Engineer: How does a nanobody grip a site that mixes greasy side chains, which favor burial, with a strand edge whose polar backbone needs hydrogen bonds? The target is a NIF system FeS cluster assembly NifU N-terminal domain-containing protein.

Target: MYSPEVLDHFQAPRNVGEIADADAIGEVGNPISGNNIKLYLKIDDERITDARFRTFGCAASIAASSKLTEIIIGQTLEDAQQIQNDTVAEALGGLPPTKMHCSAMAADGVHTAVENYRKRQGLS

Starting nanobody: QLQLVESGGGLVQAGGSMRLSCAASGSVYNYTIGWHRQAPGKQRELVAAILRHVLFIDDSVKGRFTISRDNTKNTVYLQMNSLKVEDTAVYYCARYSPSRKEYAYWGQGTQVTVSS

Modelled complex:
Amino acid sequence: MYSPEVLDHFQAPRNVGEIADADAIGEVGNPISGNNIKLYLKIDDERITDARFRTFGCAASIAASSKLTEIIIGQTLEDAQQIQNDTVAEALGGLPPTKMHCSAMAADGVHTAVENYRKRQGLS
Amino acid sequence: QLQLVESGGGLVQAGGSMRLSCAASGSVYNYTIGWHRQAPGKQRELVAAILRHVLFIDDSVKGRFTISRDNTKNTVYLQMNSLKVEDTAVYYCARYSPSRKEYAYWGQGTQVTVSS
């Protein structure tokens, strides 16, 4: 059912945890369904220098969050905003159709984190 | 050597609740600890796992089972609510080995029987 990449990122997820003084935080989830991602970013000169996450969910959600952090570390904020709903799923070698929302949720996590960062910078 | 000991199993009526404990001889925070189950004639399946702040629940038990950890007791818990007859199985905890790409260090298992 799942690709080797999905199974690897599910069973040995990368960049798990929090960042205490994160520059941006994006939280996406549904409290009724219980699935969520909380993404923490360190940002220097408009570039993501570190990313970590917390999550509760299925194997696809965990794998998508893990893979997302590998994709975005080193990207500019502009590049990270271009991540599409299927970007993470494709990088994982695909997801079952019923699990594509997990890739979208990961993308929303980084979009939300960047939006929150931009709002804070715009208000200052 | 890491030892894992399951406890808390037994007989329970459908709709009931039960909490399983997986006591470890060492730290459980930085390792993936998974609860697996094996019903008669079925393959062993992973139902829940925890690694630091990442929690997995299988779709078949989502909304009914939750996983948690007490780092001071080196213990991982599986809370099972709204139990169904199909949840009847031997439940095992195990630690995942990234180098072997498989669960290793298995407990002895604890029987959970759900009667209708």

Analyst: Every structure and binding outcome here is computed, not measured. Numbering is sequential along each chain, with no antibody scheme. The binder's CDR2 pairs with the target strand at Thr55 and Gly57, and its side chains reach target Phe10, Val16 and Ile62.

Engineer: Binder Leu51 touches target Pro13, Leu55 pairs with the strand, and binder Phe56 nestles against target Phe10, Cys58, Ala59 and Ile62. Could L51I/L55E/F56Y boost binding?

Analyst: No, predicted binding falls. All three keep their contacts, so the cost may lie in putting a charge and a hydroxyl against nonpolar surfaces.

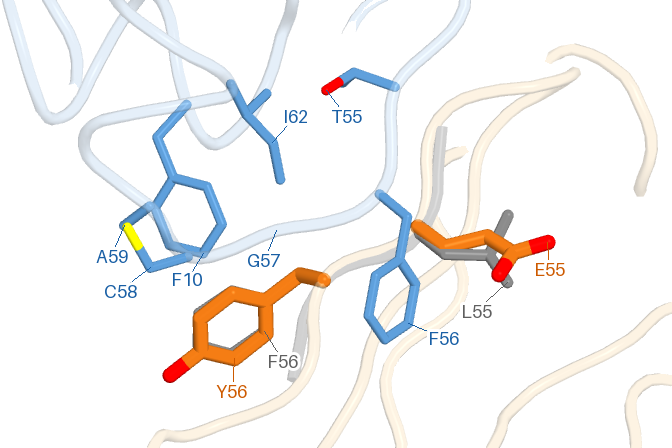
F56Y and L55E near target Phe10, Phe56 and Ile62, with old side chains gray, new ones orange and target residues blue. In every panel, a dashed line is a polar contact in that particular model; some don't hold up in repeat predictions, and the text doesn't count them.

Engineer: Binder Val54 sits among target Val16, Phe53, Thr55 and Ile62, and Ile57 lies against target Phe56. After V54F/F56H/I57H, does binding go down?

Analyst: Yes, it is predicted to fall sharply, and no reliable pose emerges. Phenylalanine may overfill valine's space, while the histidines make hydrophobic contacts more polar.

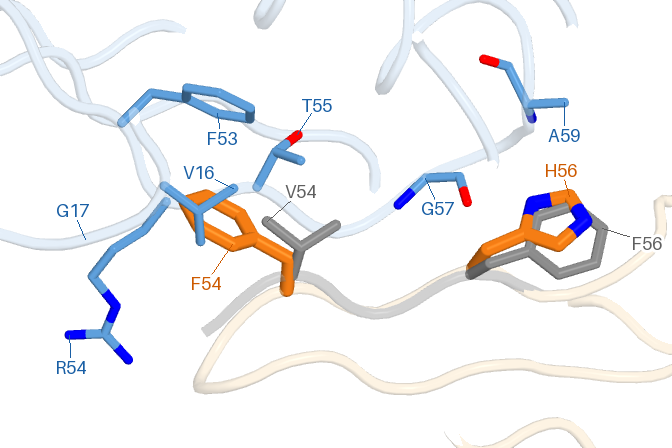
V54F and F56H laid onto the earlier pose, near target Val16, Phe53 and Ala59.

Engineer: Binder Arg52 touches target Val16, His53 meets target Arg54 and Thr55, and Arg100 has no steady partner. Assume R52Q/H53D/R100T is introduced. Is binding predicted to drop?

Analyst: No, it is predicted to stay about level, so the start remains the running best. Gln52 keeps its contact. Asp53 forms a salt bridge with target Arg54 but loses the backbone bond to Thr55, perhaps an even trade.

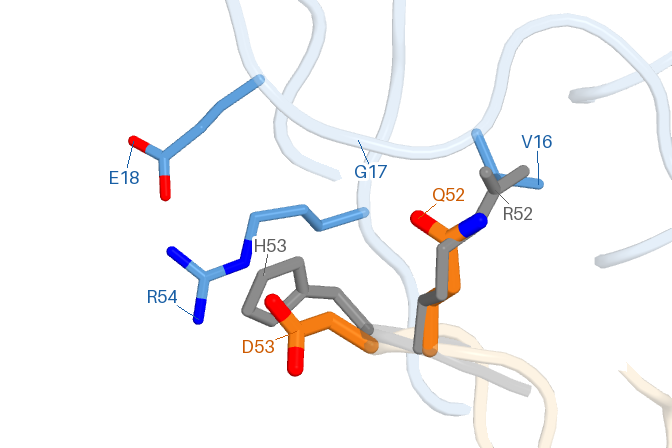
H53D and R52Q beside target Val16 and Arg54.

Engineer: R52F/L55V/F56L alters the binder's contacts with target Val16, the strand and the Phe10 patch. Which binds more tightly, this variant or the running best?

Analyst: The running best, by prediction. The pose shifts, Val55 loses its strand bonds, and Leu56 meets target Tyr2, Phe10 and Ala59. The smaller side chains may no longer hold CDR2 in register.

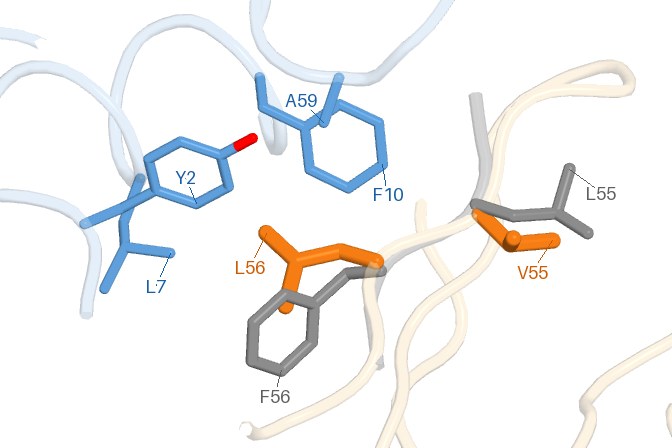
F56L and L55V near target Tyr2, Phe10 and Ala59, with the old binder laid onto the new pose.

Engineer: Binder Val28 in CDR1 and Ala104 in CDR3 make no lasting target contact. Is it true that V28I/A104E leaves binding unaffected?

Analyst: No, predicted binding rises, and both substitutions carry forward. Neither new residue engages the target steadily, so the contacts don't explain the gain.

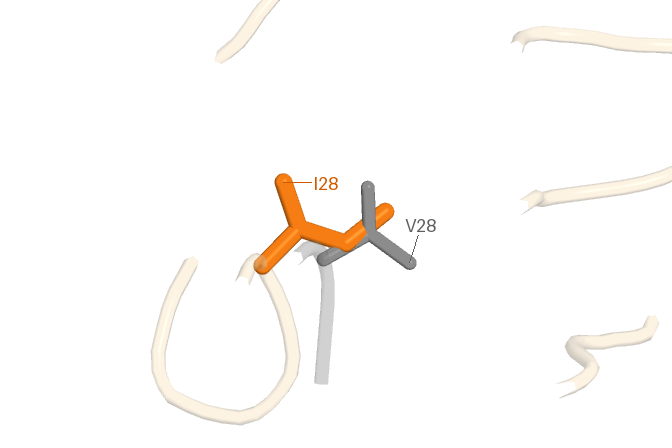
V28I, with no target residue close enough to draw.

Engineer: Binder Thr32 hydrogen-bonds to the backbone of target Gln11, and His53 rests on target Arg54. Could T32M/H53W boost binding?

Analyst: Yes, modelled binding improves, making this the running best. Met32 lies against target Gln11 and Pro13, while Trp53 keeps histidine's contacts and adds target Gly17. Either larger side chain may help by burying more surface.

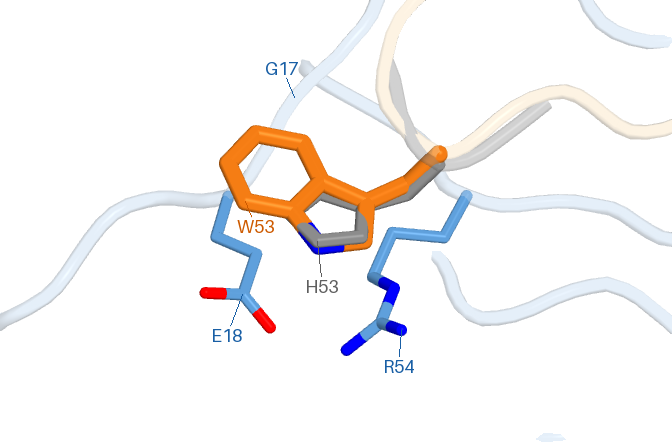
H53W beside target Gly17, Glu18 and Arg54.

Engineer: M32T/W53E/L55P replaces those two along with binder Leu55, whose backbone bonds to target Thr55 and Gly57. Does binding go down?

Analyst: Yes, steeply in the prediction, leaving no trustworthy pose. Proline lacks the amide hydrogen that strand pairing uses, making it the likeliest cause, though it isn't tested alone.

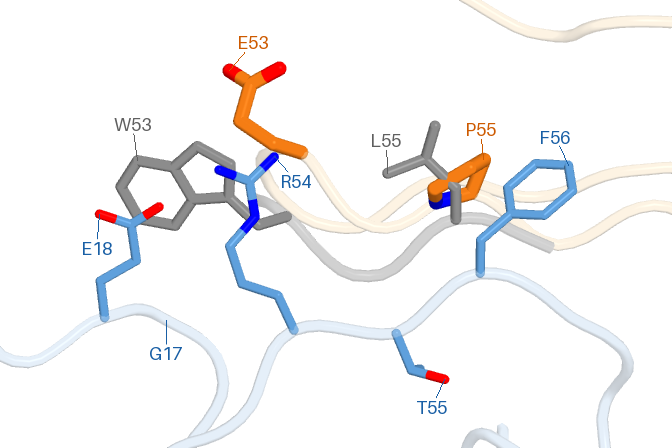
L55P and W53E near target Arg54, Thr55 and Phe56.

Engineer: Binder Arg52 now only grazes target Val16, Val54 fills the neighboring hollow, and Leu55 leans on target Phe56. With R52Y/V54I/L55H, is binding predicted to drop?

Analyst: Yes, a large drop is predicted. Tyr52 has no steady partner, Ile54 additionally reaches target Pro13, and His55 keeps the strand bonds. Crowding at 54 or polarity at 55 could be responsible.

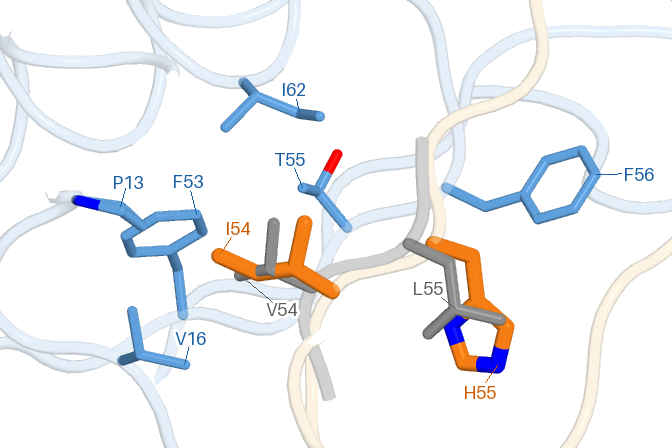
V54I and L55H among target Pro13, Val16, Phe53 and Phe56.

Engineer: Binder Ile57 touches target Phe56, and Pro98 touches target Ala12. Compare I57F/P98H with the running best: which binds more tightly?

Analyst: The running best, by a wide predicted margin. Phe57 makes a backbone bond to target Gly57 but stops packing against target Phe56. His98 keeps its contact, while Met32 loses target Pro13. The ring may fit poorly, or losing proline may loosen CDR3.

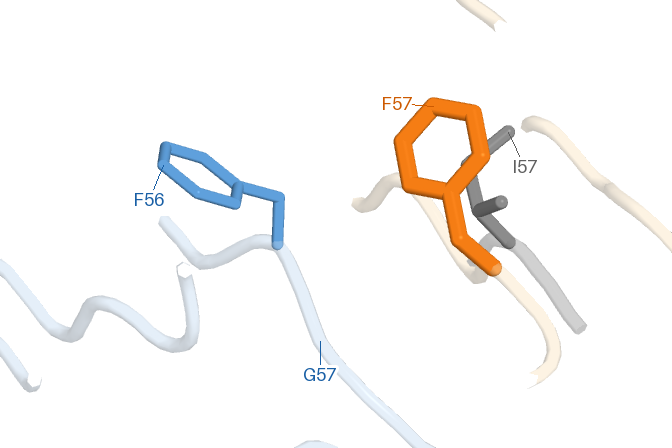
I57F beside target Phe56 and Gly57.

Engineer: Binder Leu51 rests on target Pro13, and Arg52 skims target Val16. Is it true that L51R/R52K leaves binding unaffected?

Analyst: Yes, computed binding is essentially unchanged, and neither substitution is kept. Arg51 moves to target Val16, and Trp53 gains target Val16 and Glu18, perhaps offsetting contacts lost by binder Met32 and Val54.

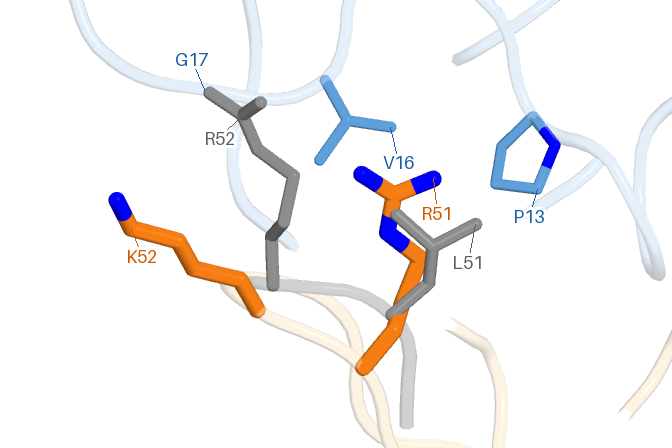
L51R and R52K near target Pro13 and Val16.

Engineer: Binder Leu55 lies along the strand, and Tyr103 hydrogen-bonds to target Gln11. Could L55I/Y103P boost binding?

Analyst: No, predicted binding falls greatly. Ile55 preserves leucine's contacts, but Pro103 has no steady partner, and binder Met32 and Leu46 lose their packing. Proline removes the bonding hydroxyl and may distort CDR3, though isoleucine could contribute too.

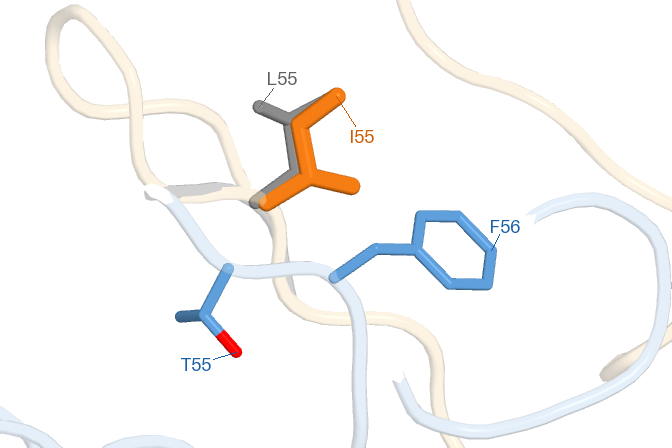
L55I beside target Thr55 and Phe56.

Engineer: Binder Arg52 brushes target Val16, Trp53 covers target Gly17 and Arg54, and Ser99 has no stable contact. After R52Q/W53H/S99D, does binding go down?

Analyst: No, it is predicted to go up, and this becomes the running best. Gln52 settles against target Val16, His53 retains target Arg54 and the Thr55 backbone bond, and Asp99 stays free. No single substitution can take credit, but tryptophan appears dispensable.

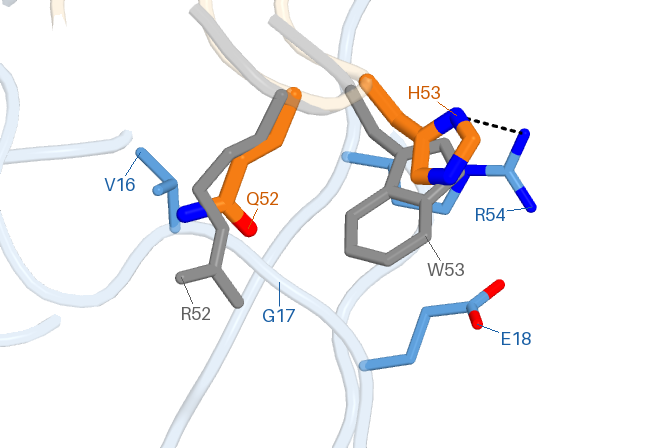
W53H and R52Q near target Val16, Gly17 and Arg54.

Engineer: Binder Phe56 occupies the target's Phe10 patch, and Tyr96 lies against target Gln11. Assuming F56Y/Y96V, is binding predicted to drop?

Analyst: Yes, the predicted loss is large. Tyr56 keeps the same neighbors, but Val96 hardly reaches target Gln11, and binder Pro98 and Tyr103 lose their contacts. The ring at 96 may brace CDR3, and burying a hydroxyl at 56 may add a penalty.

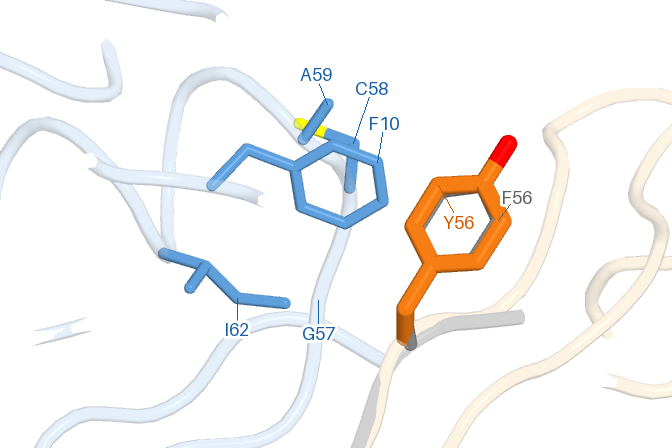
F56Y among target Phe10, Cys58, Ala59 and Ile62.

Engineer: Q52M/Y96Q replaces binder residues resting on target Val16 and Gln11. Does the variant or the running best bind more tightly?

Analyst: The running best is predicted to. Met52 keeps its contact and Gln96 bonds to the backbone of target Gln11, but binder Met32, Pro98 and Tyr103 each lose a contact. That again suggests Tyr96 supports its neighbors.

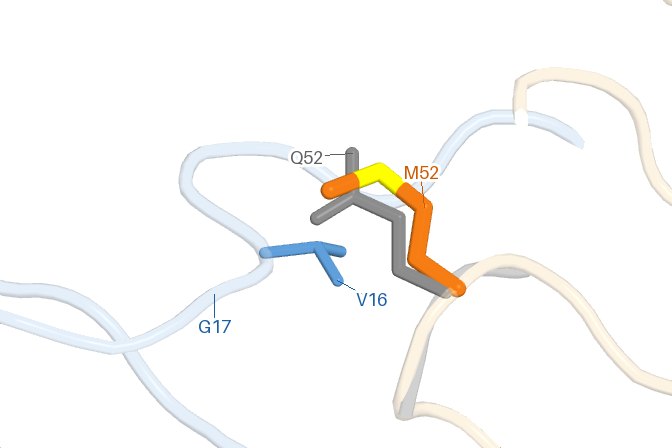
Q52M beside target Val16 and Gly17.

Engineer: Binder Gln52 meets target Val16, and Leu55 meets target Phe56. Would Q52W/L55W leave binding unaffected?

Analyst: No, expected binding drops heavily. Trp52 only grazes target Val16, while Trp55 keeps leucine's bonds and packing. The contacts explain little, though two bulky rings may be hard to accommodate.

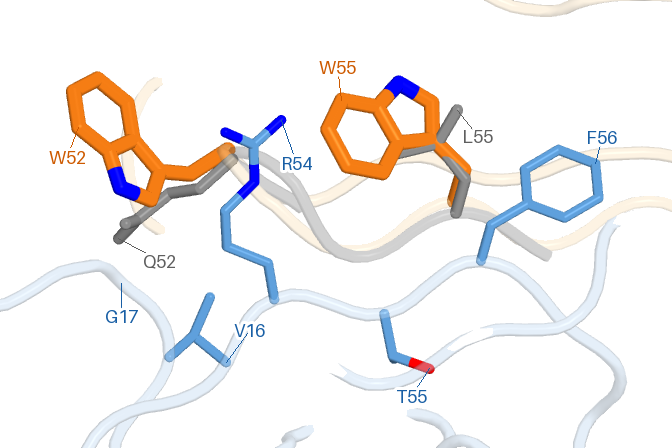
L55W and Q52W near target Val16, Thr55 and Phe56.

Engineer: Binder Leu51 covers target Pro13 and Val16, Val54 fills its hollow, and Ile57 touches target Phe56. Could L51G/V54L/I57G boost binding?

Analyst: No, predicted binding is far weaker. Gly51 loses contact, Leu54 misses target Thr55 and Ile62, and binder Gly57 makes only a backbone bond. The glycines remove packing surface and probably loosen CDR2, while leucine may be a poor shape for the hollow.

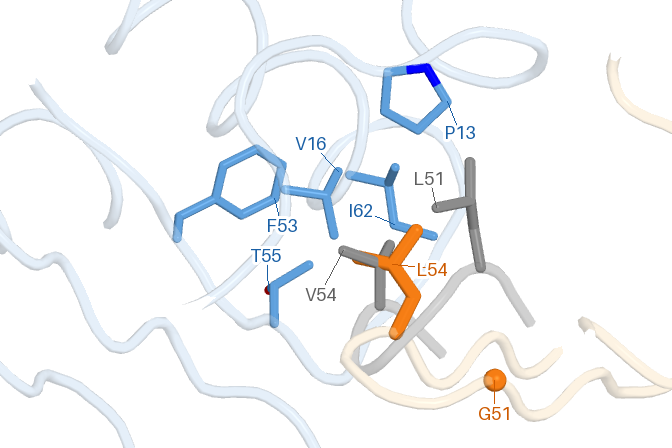
V54L and L51G near target Pro13, Val16, Phe53 and Ile62.

Engineer: Which design ranks best overall?

Analyst: The one carrying V28I/T32M/R52Q/S99D/A104E, with binder position 53 back at histidine. Its modelled interface is confident, and its predicted binding is far better than the start's.

Final nanobody: QLQLVESGGGLVQAGGSMRLSCAASGSIYNYMIGWHRQAPGKQRELVAAILQHVLFIDDSVKGRFTISRDNTKNTVYLQMNSLKVEDTAVYYCARYSPDRKEYEYWGQGTQVTVSS

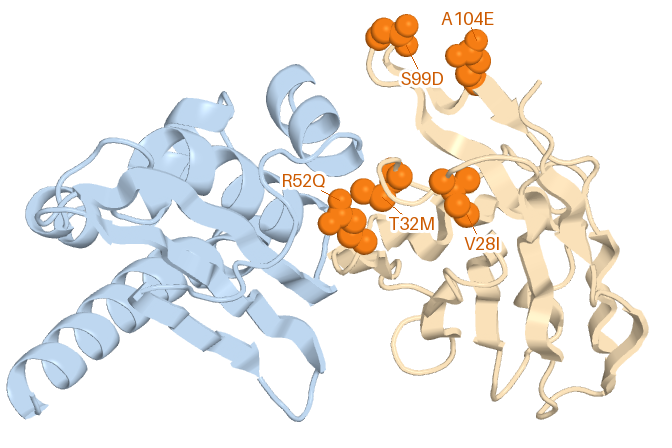
The final complex, with the target pale blue, the binder pale orange and side chains that differ from the start as orange spheres.

Engineer: What does this target want from a binder?

Analyst: The predictions favor a CDR2 whose backbone pairs with target Thr55 and Gly57, flanked by closely fitting hydrophobic side chains. That means a small Val54 in the hollow, Phe56 on the target's Phe10 patch, and aliphatic Leu55 and Ile57 against target Phe56. Around target Gln11, Ala12 and Pro13, they favor binder Met32, Pro98 and the aromatic Tyr96 and Tyr103. In the framework, Leu46 touches target Phe10, Asp59 pairs with target Lys99, and Lys62 bonds to target Asn35, though no trial varies them.

Binder positions 51 to 53 appear more tolerant, even of some charges. The predictions disfavor proline or glycine in the pairing segment, extra bulk at 54, polar or resized side chains at 55 to 57, and loss of either contacting CDR3 tyrosine. Because every trial combines substitutions, each preference remains an inference.